A surface that mixes nonpolar side chains with charged ones poses a chemical problem: a binder must match its shape and displace water without leaving buried polar groups unpaired. Here that surface lies on the helices and loops of a DUF3293 domain-containing protein from Idiomarina, and the binder is a nanobody.

Target sequence: MDKQLMQAYQATNYVIDTQPPVTVRIGQSARALLKSATAIRSLSIITGYNPRSHRVSDAVNAAAHQRLRTAIHAVPGADIMATSVAQDPNQQWPDERGFLVANLSMEALSVLARGFDQHAVVWMPAPEFIAEVVVVDSSIA

Starting nanobody: QVQLQESGGGLVQPGGSLRLSCAASGSISRFLLVGWYRQPPGKQREWVATIWSNGTLNYADSVKGRFAISRDNAKNTVYLQMNDLKPEDTAVYYCNAINRFVESWGQGTQVTVSS

Predicted structure:
């Protein structure tokens, strides 16, 4: 992972479309998103936008977003809790839509991310649910 | 762009078996996943089974131990072996294939489990 790309992830505001919206940042706990105690073992944020960090059209991104939704629904035990928007606070990169997903394993998350040609995902494991960037090796395409 | 065609459906008695095929018009090895869904009469389409590009197999709880999904990349075909069929397995079965560029659905094949 490029150091500049890692810094971009760390600067990003991940806005979760709850009522009211909750912003998650790398290094912060996402426990505020957990209202009821179902057996949630992890939270993840994953996107299909702008594969390999190259901008593509809004229409291409919207279609990939829907395909990612379908792919996540094919993972047993995974639950899409909300949609997300990754926002660059300096507005030098366009908004990227994604999903907040409960109970993806790291293996399933990596397969999804590689399938959508993404460099990294946000991983928030129990018990603290602290958001961290996890690099996915997309060189094995 | 890639066309999917299901076959192998039919009428079968409870306890019987069927094998469904999903033939693709192009390379199936390029998909992240290929899955089977079913739509029972009067109900919404529901997920049944998936084979992932890394070889992982996943099944809905209602079919675990009775159904087996498999893939033949040389024939560009995915199979669903359905054993110990029950009346609640009656549905139109659809195959679905997804990668980052394309989502394709077949037109469906009817499976009826009845005495």
């Amino acid at each position: 992972m490029d150091k500049q790309l890692m810094q971009a992830y760390q600067a990003t505001n991940y806005v979760i479309d709850t009522q009211p919206p909750v912003t998650v940042r790398i290094g912060q706990s996402a426990r505020a998103l957990l209202k009821s105690a179902t057996a949630i073992r992890s939270l993840s944020i994953i996107t299909g936008y702008n594969p390999r960090s190259h901008r593509v059209s809004d229409a291409v991104n919207a279609a990939a977003h829907q395909r990612l939704r379908t792919a996540i629904h094919a993972v047993p035990g995974a639950d899409i809790m909300a949609t997300s928007v990754a926002q660059d606070p300096n507005q030098q990169w366009p908004d990227e839509r994604g999903f907040l997903v409960a109970n993806l394993s790291m293996e399933a998350l990596s397969v999804l991310a590689r399938g959508f040609d993404q460099h990294a995902v946000v991983w928030m494991p129990a018990p603290e649910f602290i958001a961290e960037v996890v690099v996915v090796d997309s060189s094995i395409a | 762009q890639v066309q999917l065609q299901e076959s192998g459906g039919g009428l079968v008695q409870p306890g019987g078996s069927l094998r469904l095929s999903c033939a693709a018009s192009g390379s199936i090895s390029r998909f992240l996943l290929v899955g089977w869904y079913r739509q029972p009469p009067g109900k919404q389409r529901e997920w049944v089974a998936t084979i992932w590009s890394n070889g992982t197999l996943n099944y809905a709880d209602s079919v675990k131990g009775r159904f087996a999904i498999s893939r033949d990349n040389a024939k560009n075909t995915v199979y669903l072996q359905m054993n110990d069929l029950k009346p609640e397995d009656t549905a139109v079965y659809y195959c679905n294939a997804i990668n980052r560029f394309v989502e394709s659905w077949g037109q469906g094949t009817q499976v009826t489990v009845s005495s």

All structures here are computed, so every effect on binding is a prediction rather than a measurement. Residues are numbered sequentially along each chain, not by an antibody scheme. Each step mutates the template, the best nanobody so far, in its binding loops, CDR1 to CDR3.

## Step 1: Position 32

What happens on changing leucine 32 to methionine in CDR1?

Result: Predicted binding is weaker, and the template stays. Leu32 rests against a nonpolar helical patch formed by the target's Val111, Gly115 and Phe116. The methionine variant cannot be placed reliably, perhaps because a flexible, unbranched chain fits this patch less well.

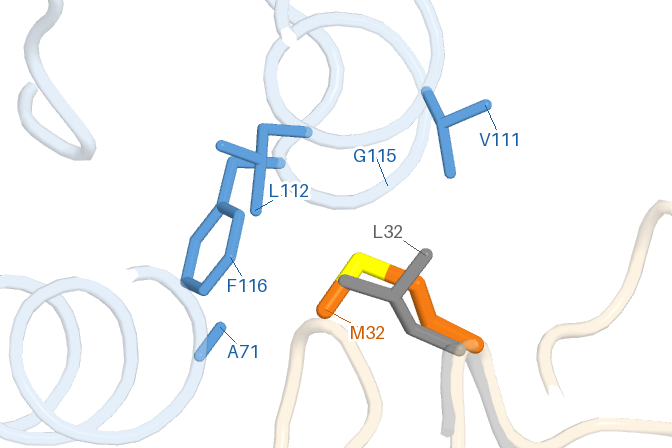
Leucine 32 to methionine, with the old side chain gray, the new one orange, and target residues, including Val111, Gly115 and Phe116, blue. Each close-up shows one of several predicted models, with close polar atoms joined by dashes; some don't hold up in repeat predictions, and the text doesn't count them.

## Step 2: Position 32 again

How does leucine 32 to isoleucine compare?

Result: It is expected to reduce affinity, so Leu32 remains. Isoleucine keeps target Gly115 and Phe116 but loses Val111, suggesting that branching nearer the backbone limits its reach. New hydrogen bonds from the binder's Asn54 and Thr56 to target Glu107 apparently do not compensate.

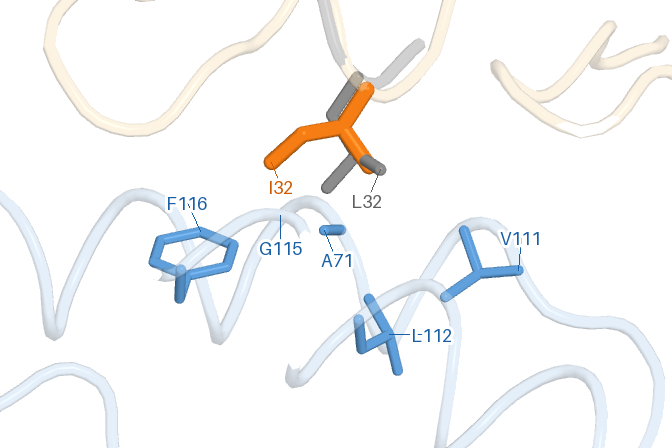
Leucine 32 to isoleucine beside target Val111, Gly115 and Phe116.

## Step 3: Position 100

What follows from arginine 100 to tyrosine in CDR3?

Result: The mutation is predicted to be advantageous and enters the template. Arginine's salt bridge to target Asp117 disappears, but tyrosine keeps the contact with target Phe116 and the backbone hydrogen bond to Arg67, while adding Pro51 and Ala64. Covering these nonpolar residues with a ring probably outweighs the losses, which include binder Asn99's backbone hydrogen bond to target Arg67.

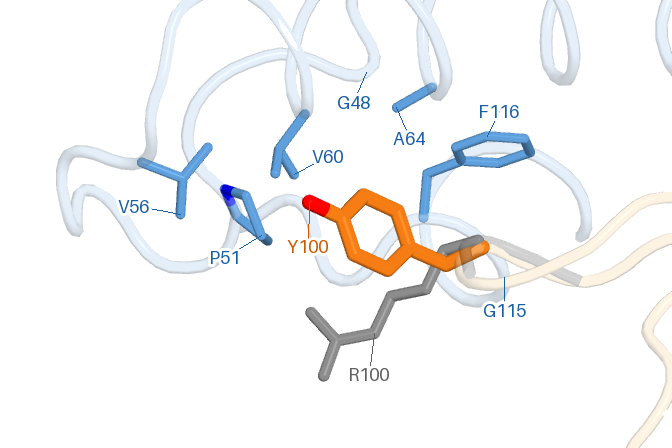
Arginine 100 to tyrosine among target Pro51, Ala64 and Phe116.

## Step 4: Position 33

What does leucine 33 to phenylalanine do in CDR1?

Result: It is predicted to be very damaging and is dropped. Leucine touches target Ala71, while phenylalanine also reaches Ala74, and the binder's neighboring Leu32 loses target Gly115. The ring may shift the loop, although these small contact changes hardly explain so large a penalty.

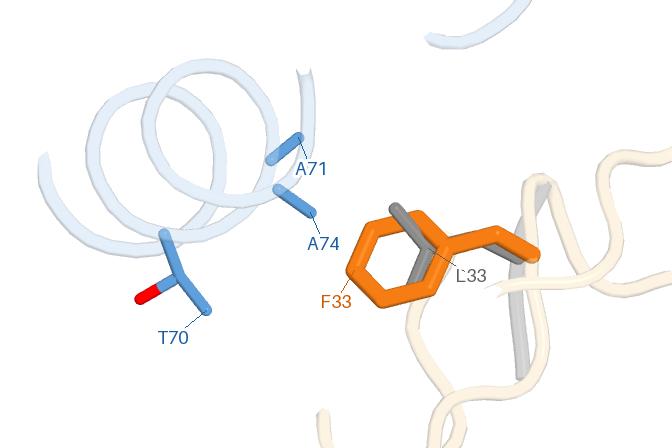
Leucine 33 to phenylalanine facing target Thr70, Ala71 and Ala74.

## Step 5: Position 103

How does glutamate 103 to serine in CDR3 fare?

Result: Predicted binding is much weaker, so Glu103 stays. Glutamate lies against target Arg67 and Thr70, whereas the serine variant has no dependable bound structure. Serine may be too short to reach them, and it lacks a negative charge to complement the arginine.

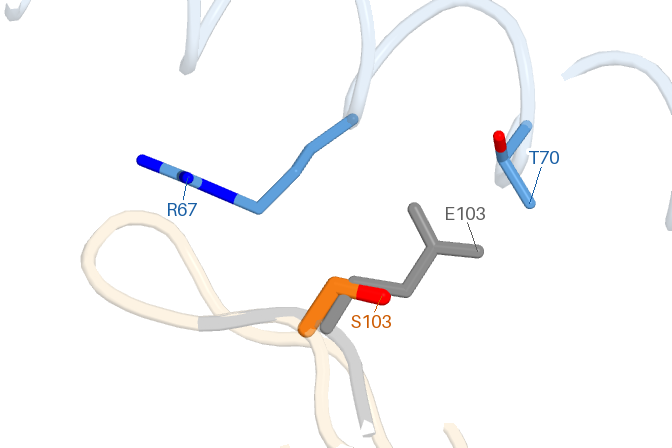
Glutamate 103 to serine near target Arg67 and Thr70.

## Step 6: Positions 50, 98 and 99

What is the joint effect of threonine 50 to alanine, isoleucine 98 to valine and asparagine 99 to isoleucine?

Result: The set is expected to hurt badly and is discarded. In the template, Ile98 sits against target Arg67 and Thr70, while Thr50 only grazes target Ala74 and Asn99 grazes target Arg67. Shortening Ile98 could cost packing, but the variant's placement is uncertain and no single mutation can be blamed.

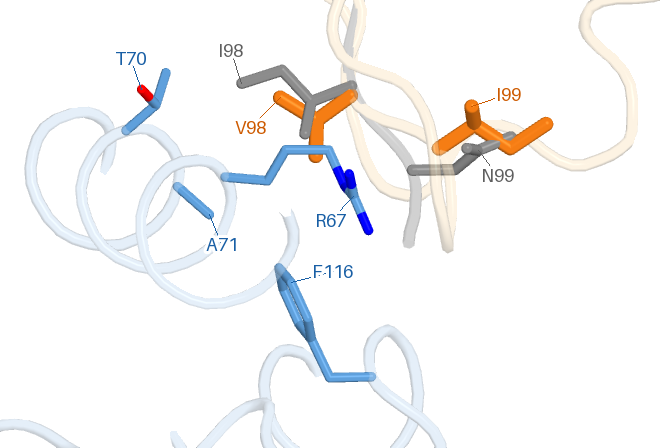
Isoleucine 98 to valine and asparagine 99 to isoleucine, with target Arg67, Thr70, Ala71 and Phe116.

## Step 7: Position 98

What about isoleucine 98 to glutamine alone?

Result: This is predicted to be very harmful, and the template is unchanged. No convincing complex emerges. Although target Arg67 and Thr70 are polar, Ile98 probably uses their carbon-rich portions, which an amide would suit poorly.

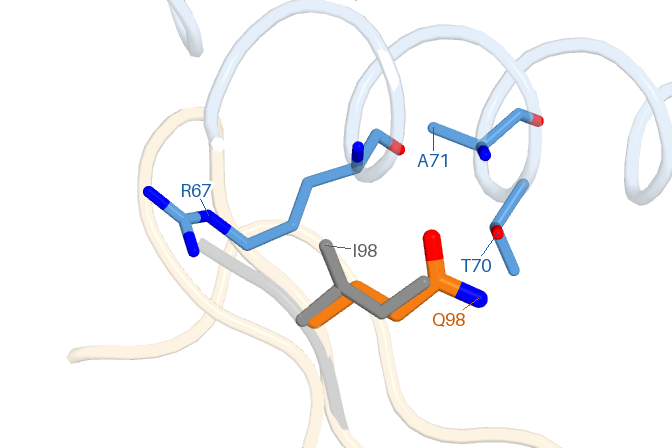
Isoleucine 98 to glutamine, overlaid on the template's pose, with target Arg67, Thr70 and Ala71.

## Step 8: Positions 32, 100 and 101

What comes of combining leucine 32 to arginine, tyrosine 100 to histidine and phenylalanine 101 to tyrosine?

Result: The combination is expected to reduce affinity sharply and is not kept. Without a trustworthy bound model, the causes are inferred. Arginine would bring charge to the target's nonpolar Val111 and Phe116, and histidine offers less surface to target Pro51 and Ala64. The effect at position 101, which only brushes target Arg67, cannot be separated.

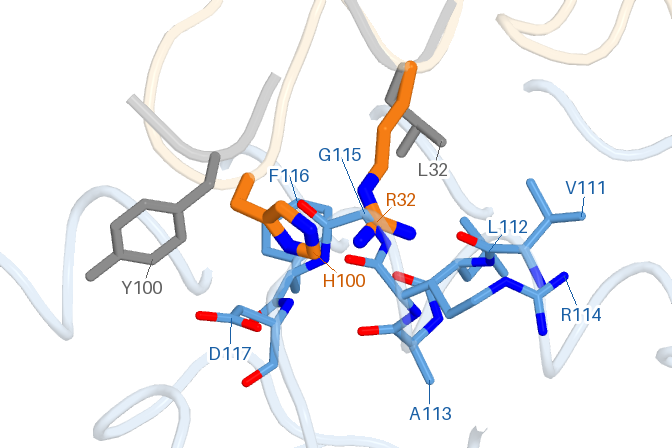
Leucine 32 to arginine and tyrosine 100 to histidine, overlaid on the template's pose, with target Val111, Gly115 and Phe116.

## Step 9: Position 101

Does phenylalanine 101 to aspartate help or hurt?

Result: It is expected to hurt, so Phe101 stays. Either side chain makes only marginal contact with target Arg67. The binder's Tyr100 trades target Ala64 for Asp117, and its Trp52 regains target Val111. Position 101 may therefore act indirectly, through how the loop sits.

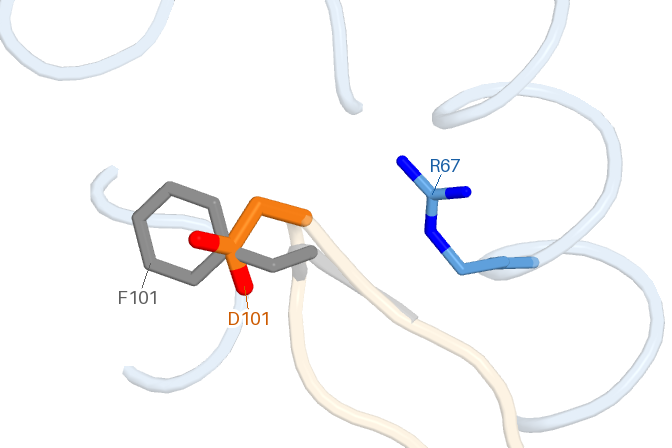
Phenylalanine 101 to aspartate beside target Arg67.

## Step 10: Position 33 again

What does leucine 33 to aspartate do?

Result: Predicted binding is far weaker, and the mutation is set aside. Leucine covers target Ala71, while the variant finds no well-defined placement. A likely reason is that alanine offers nothing to repay a carboxylate for shedding its water.

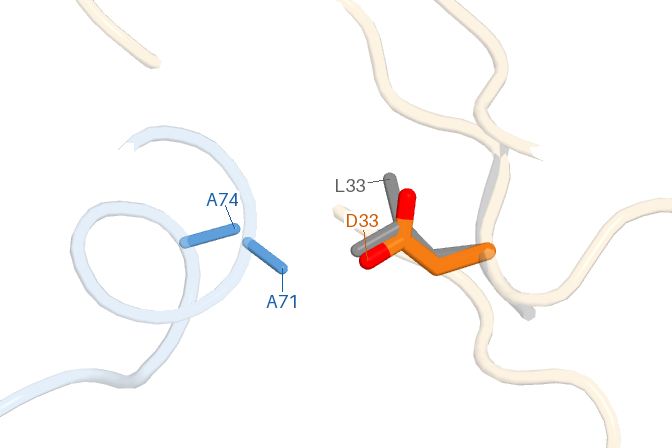
Leucine 33 to aspartate, overlaid on the template's pose, with target Ala71 and Ala74.

## Step 11: Positions 33, 98 and 101

How do leucine 33 to phenylalanine, isoleucine 98 to leucine and phenylalanine 101 to tyrosine fare together?

Result: They are expected to enhance affinity, and all three join the template. Phe33 spans target Ala71 and Ala74, Leu98 retains target Arg67 and Thr70, and Tyr101 gains a backbone hydrogen bond to target Arg67. Meanwhile, binder Leu32 loses target Gly115, and binder Glu103 loses target Arg67.

Phe33 alone is predicted to be very damaging on this same template in step 4. Its effect thus seems to depend on one or both CDR3 mutations, which may let the ring settle.

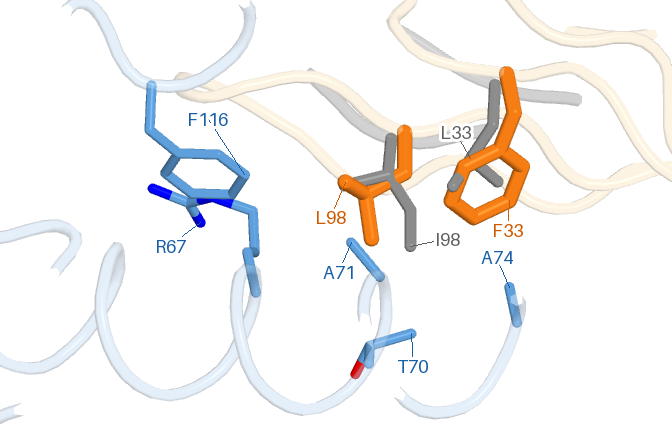
Leucine 33 to phenylalanine and isoleucine 98 to leucine, with target Arg67, Thr70, Ala71 and Ala74.

## Step 12: Positions 54, 100 and 101

What follows from asparagine 54 to valine, tyrosine 100 to tryptophan and tyrosine 101 to alanine?

Result: Together they are predicted to be severely damaging and are rejected. The variant's binding mode is unresolved. Valine cannot reproduce a side-chain hydrogen bond from Asn54 to target Glu107, tryptophan may crowd target Pro51 and Ala64, and alanine may loosen the backbone that bonds to target Arg67. Any of these could contribute.

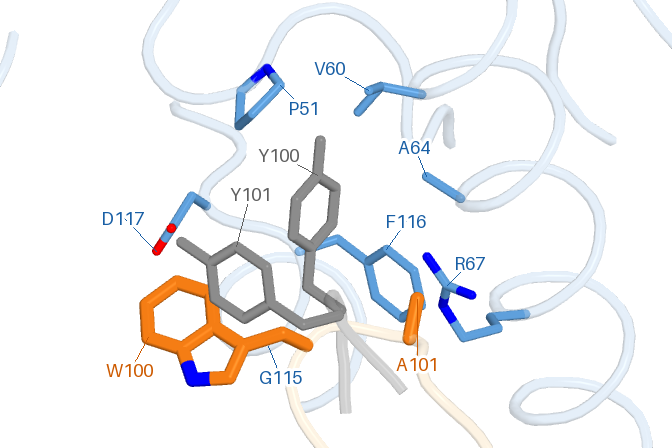
Tyrosine 100 to tryptophan and tyrosine 101 to alanine, overlaid on the template's pose, with target Pro51, Ala64, Arg67 and Phe116.

## Step 13: Positions 32, 53 and 99

What happens with leucine 32 to lysine, serine 53 to threonine and asparagine 99 to aspartate?

Result: Much weaker binding is predicted, so the template stands. Leu32 now contacts target Val111, Leu112 and Phe116, while Ser53 merely skims target Val111 and Asn99 skims target Arg67. Lysine's charge on the nonpolar patch is a plausible cause, but it is not tested alone, and no reliable complex is available.

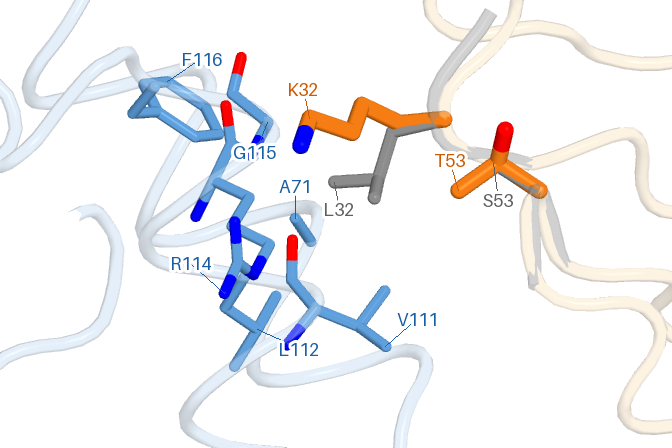
Leucine 32 to lysine and serine 53 to threonine, overlaid on the template's pose, with target Val111, Leu112 and Phe116.

## Step 14: The ring at position 33

How does phenylalanine 33 to tryptophan fare?

Result: It is expected to reduce affinity greatly, and Phe33 remains. Phenylalanine already covers target Ala71 and Ala74. The tryptophan variant has no clear binding orientation, suggesting that its double ring exceeds the space against this helix.

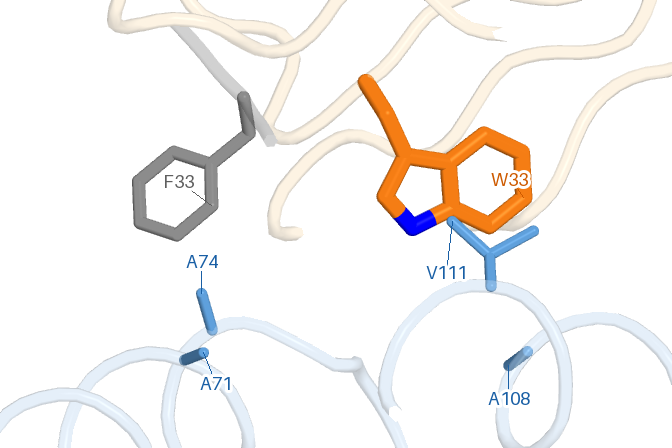
Phenylalanine 33 to tryptophan among target Ala71, Ala74, Ala108 and Val111.

## Step 15: Position 102

What is the effect of valine 102 to glutamate in CDR3?

Result: The mutation is predicted to be helpful and is kept. Both residues scarcely reach target Arg67, and binder Tyr101 loses its backbone hydrogen bond to that arginine, so contacts do not explain the gain. Longer-range attraction to the positive charge is one possibility.

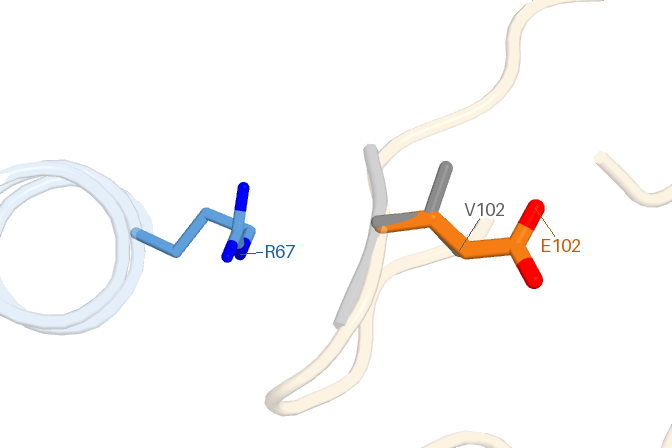
Valine 102 to glutamate near target Arg67.

## What the target wants

The best design is the template after step 15, with far stronger predicted binding than the start and a confidently modeled interface. It carries the new residues Phe33, Leu98, Tyr100, Tyr101 and Glu102.

Final nanobody: QVQLQESGGGLVQPGGSLRLSCAASGSISRFLFVGWYRQPPGKQREWVATIWSNGTLNYADSVKGRFAISRDNAKNTVYLQMNDLKPEDTAVYYCNALNYYEESWGQGTQVTVSS

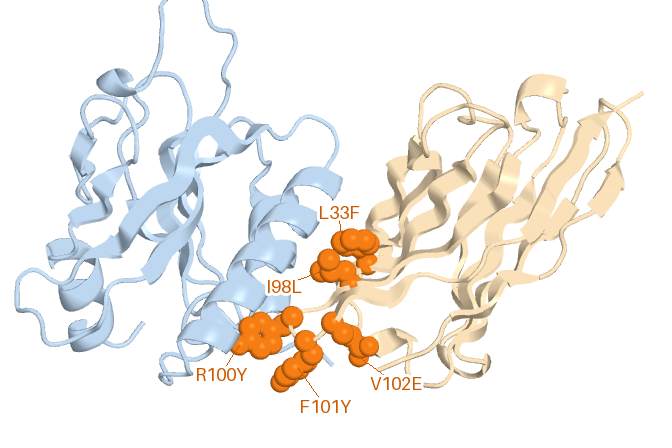
The final complex, with the target pale blue, the binder pale orange, and side chains that differ from the start as orange spheres.

The predictions favor a closely fitted nonpolar center. They call for leucine at 32 against target Val111, Leu112 and Phe116, and tyrosine at 100 against target Pro51, Ala64 and Phe116, with a backbone bond to Arg67. Phenylalanine at 33 suits target Ala71 and Ala74, but is favored only in the combination that includes Tyr101 and places Leu98 against target Arg67 and Thr70.

Around this center, the binder's Trp52 covers target Ala74, Val75 and Leu112, its Trp47 and Asn58 meet target Pro76, and its Asn54 and Thr56 hydrogen-bond to target Glu107, though none is tested alone. Near target Arg67, the value of negative charge depends on position: glutamate is favored over valine at 102 and serine at 103, but aspartate is disfavored at 101.

The predictions argue against charge at 32 or 33, methionine or isoleucine at 32, tryptophan at 33 and glutamine at 98.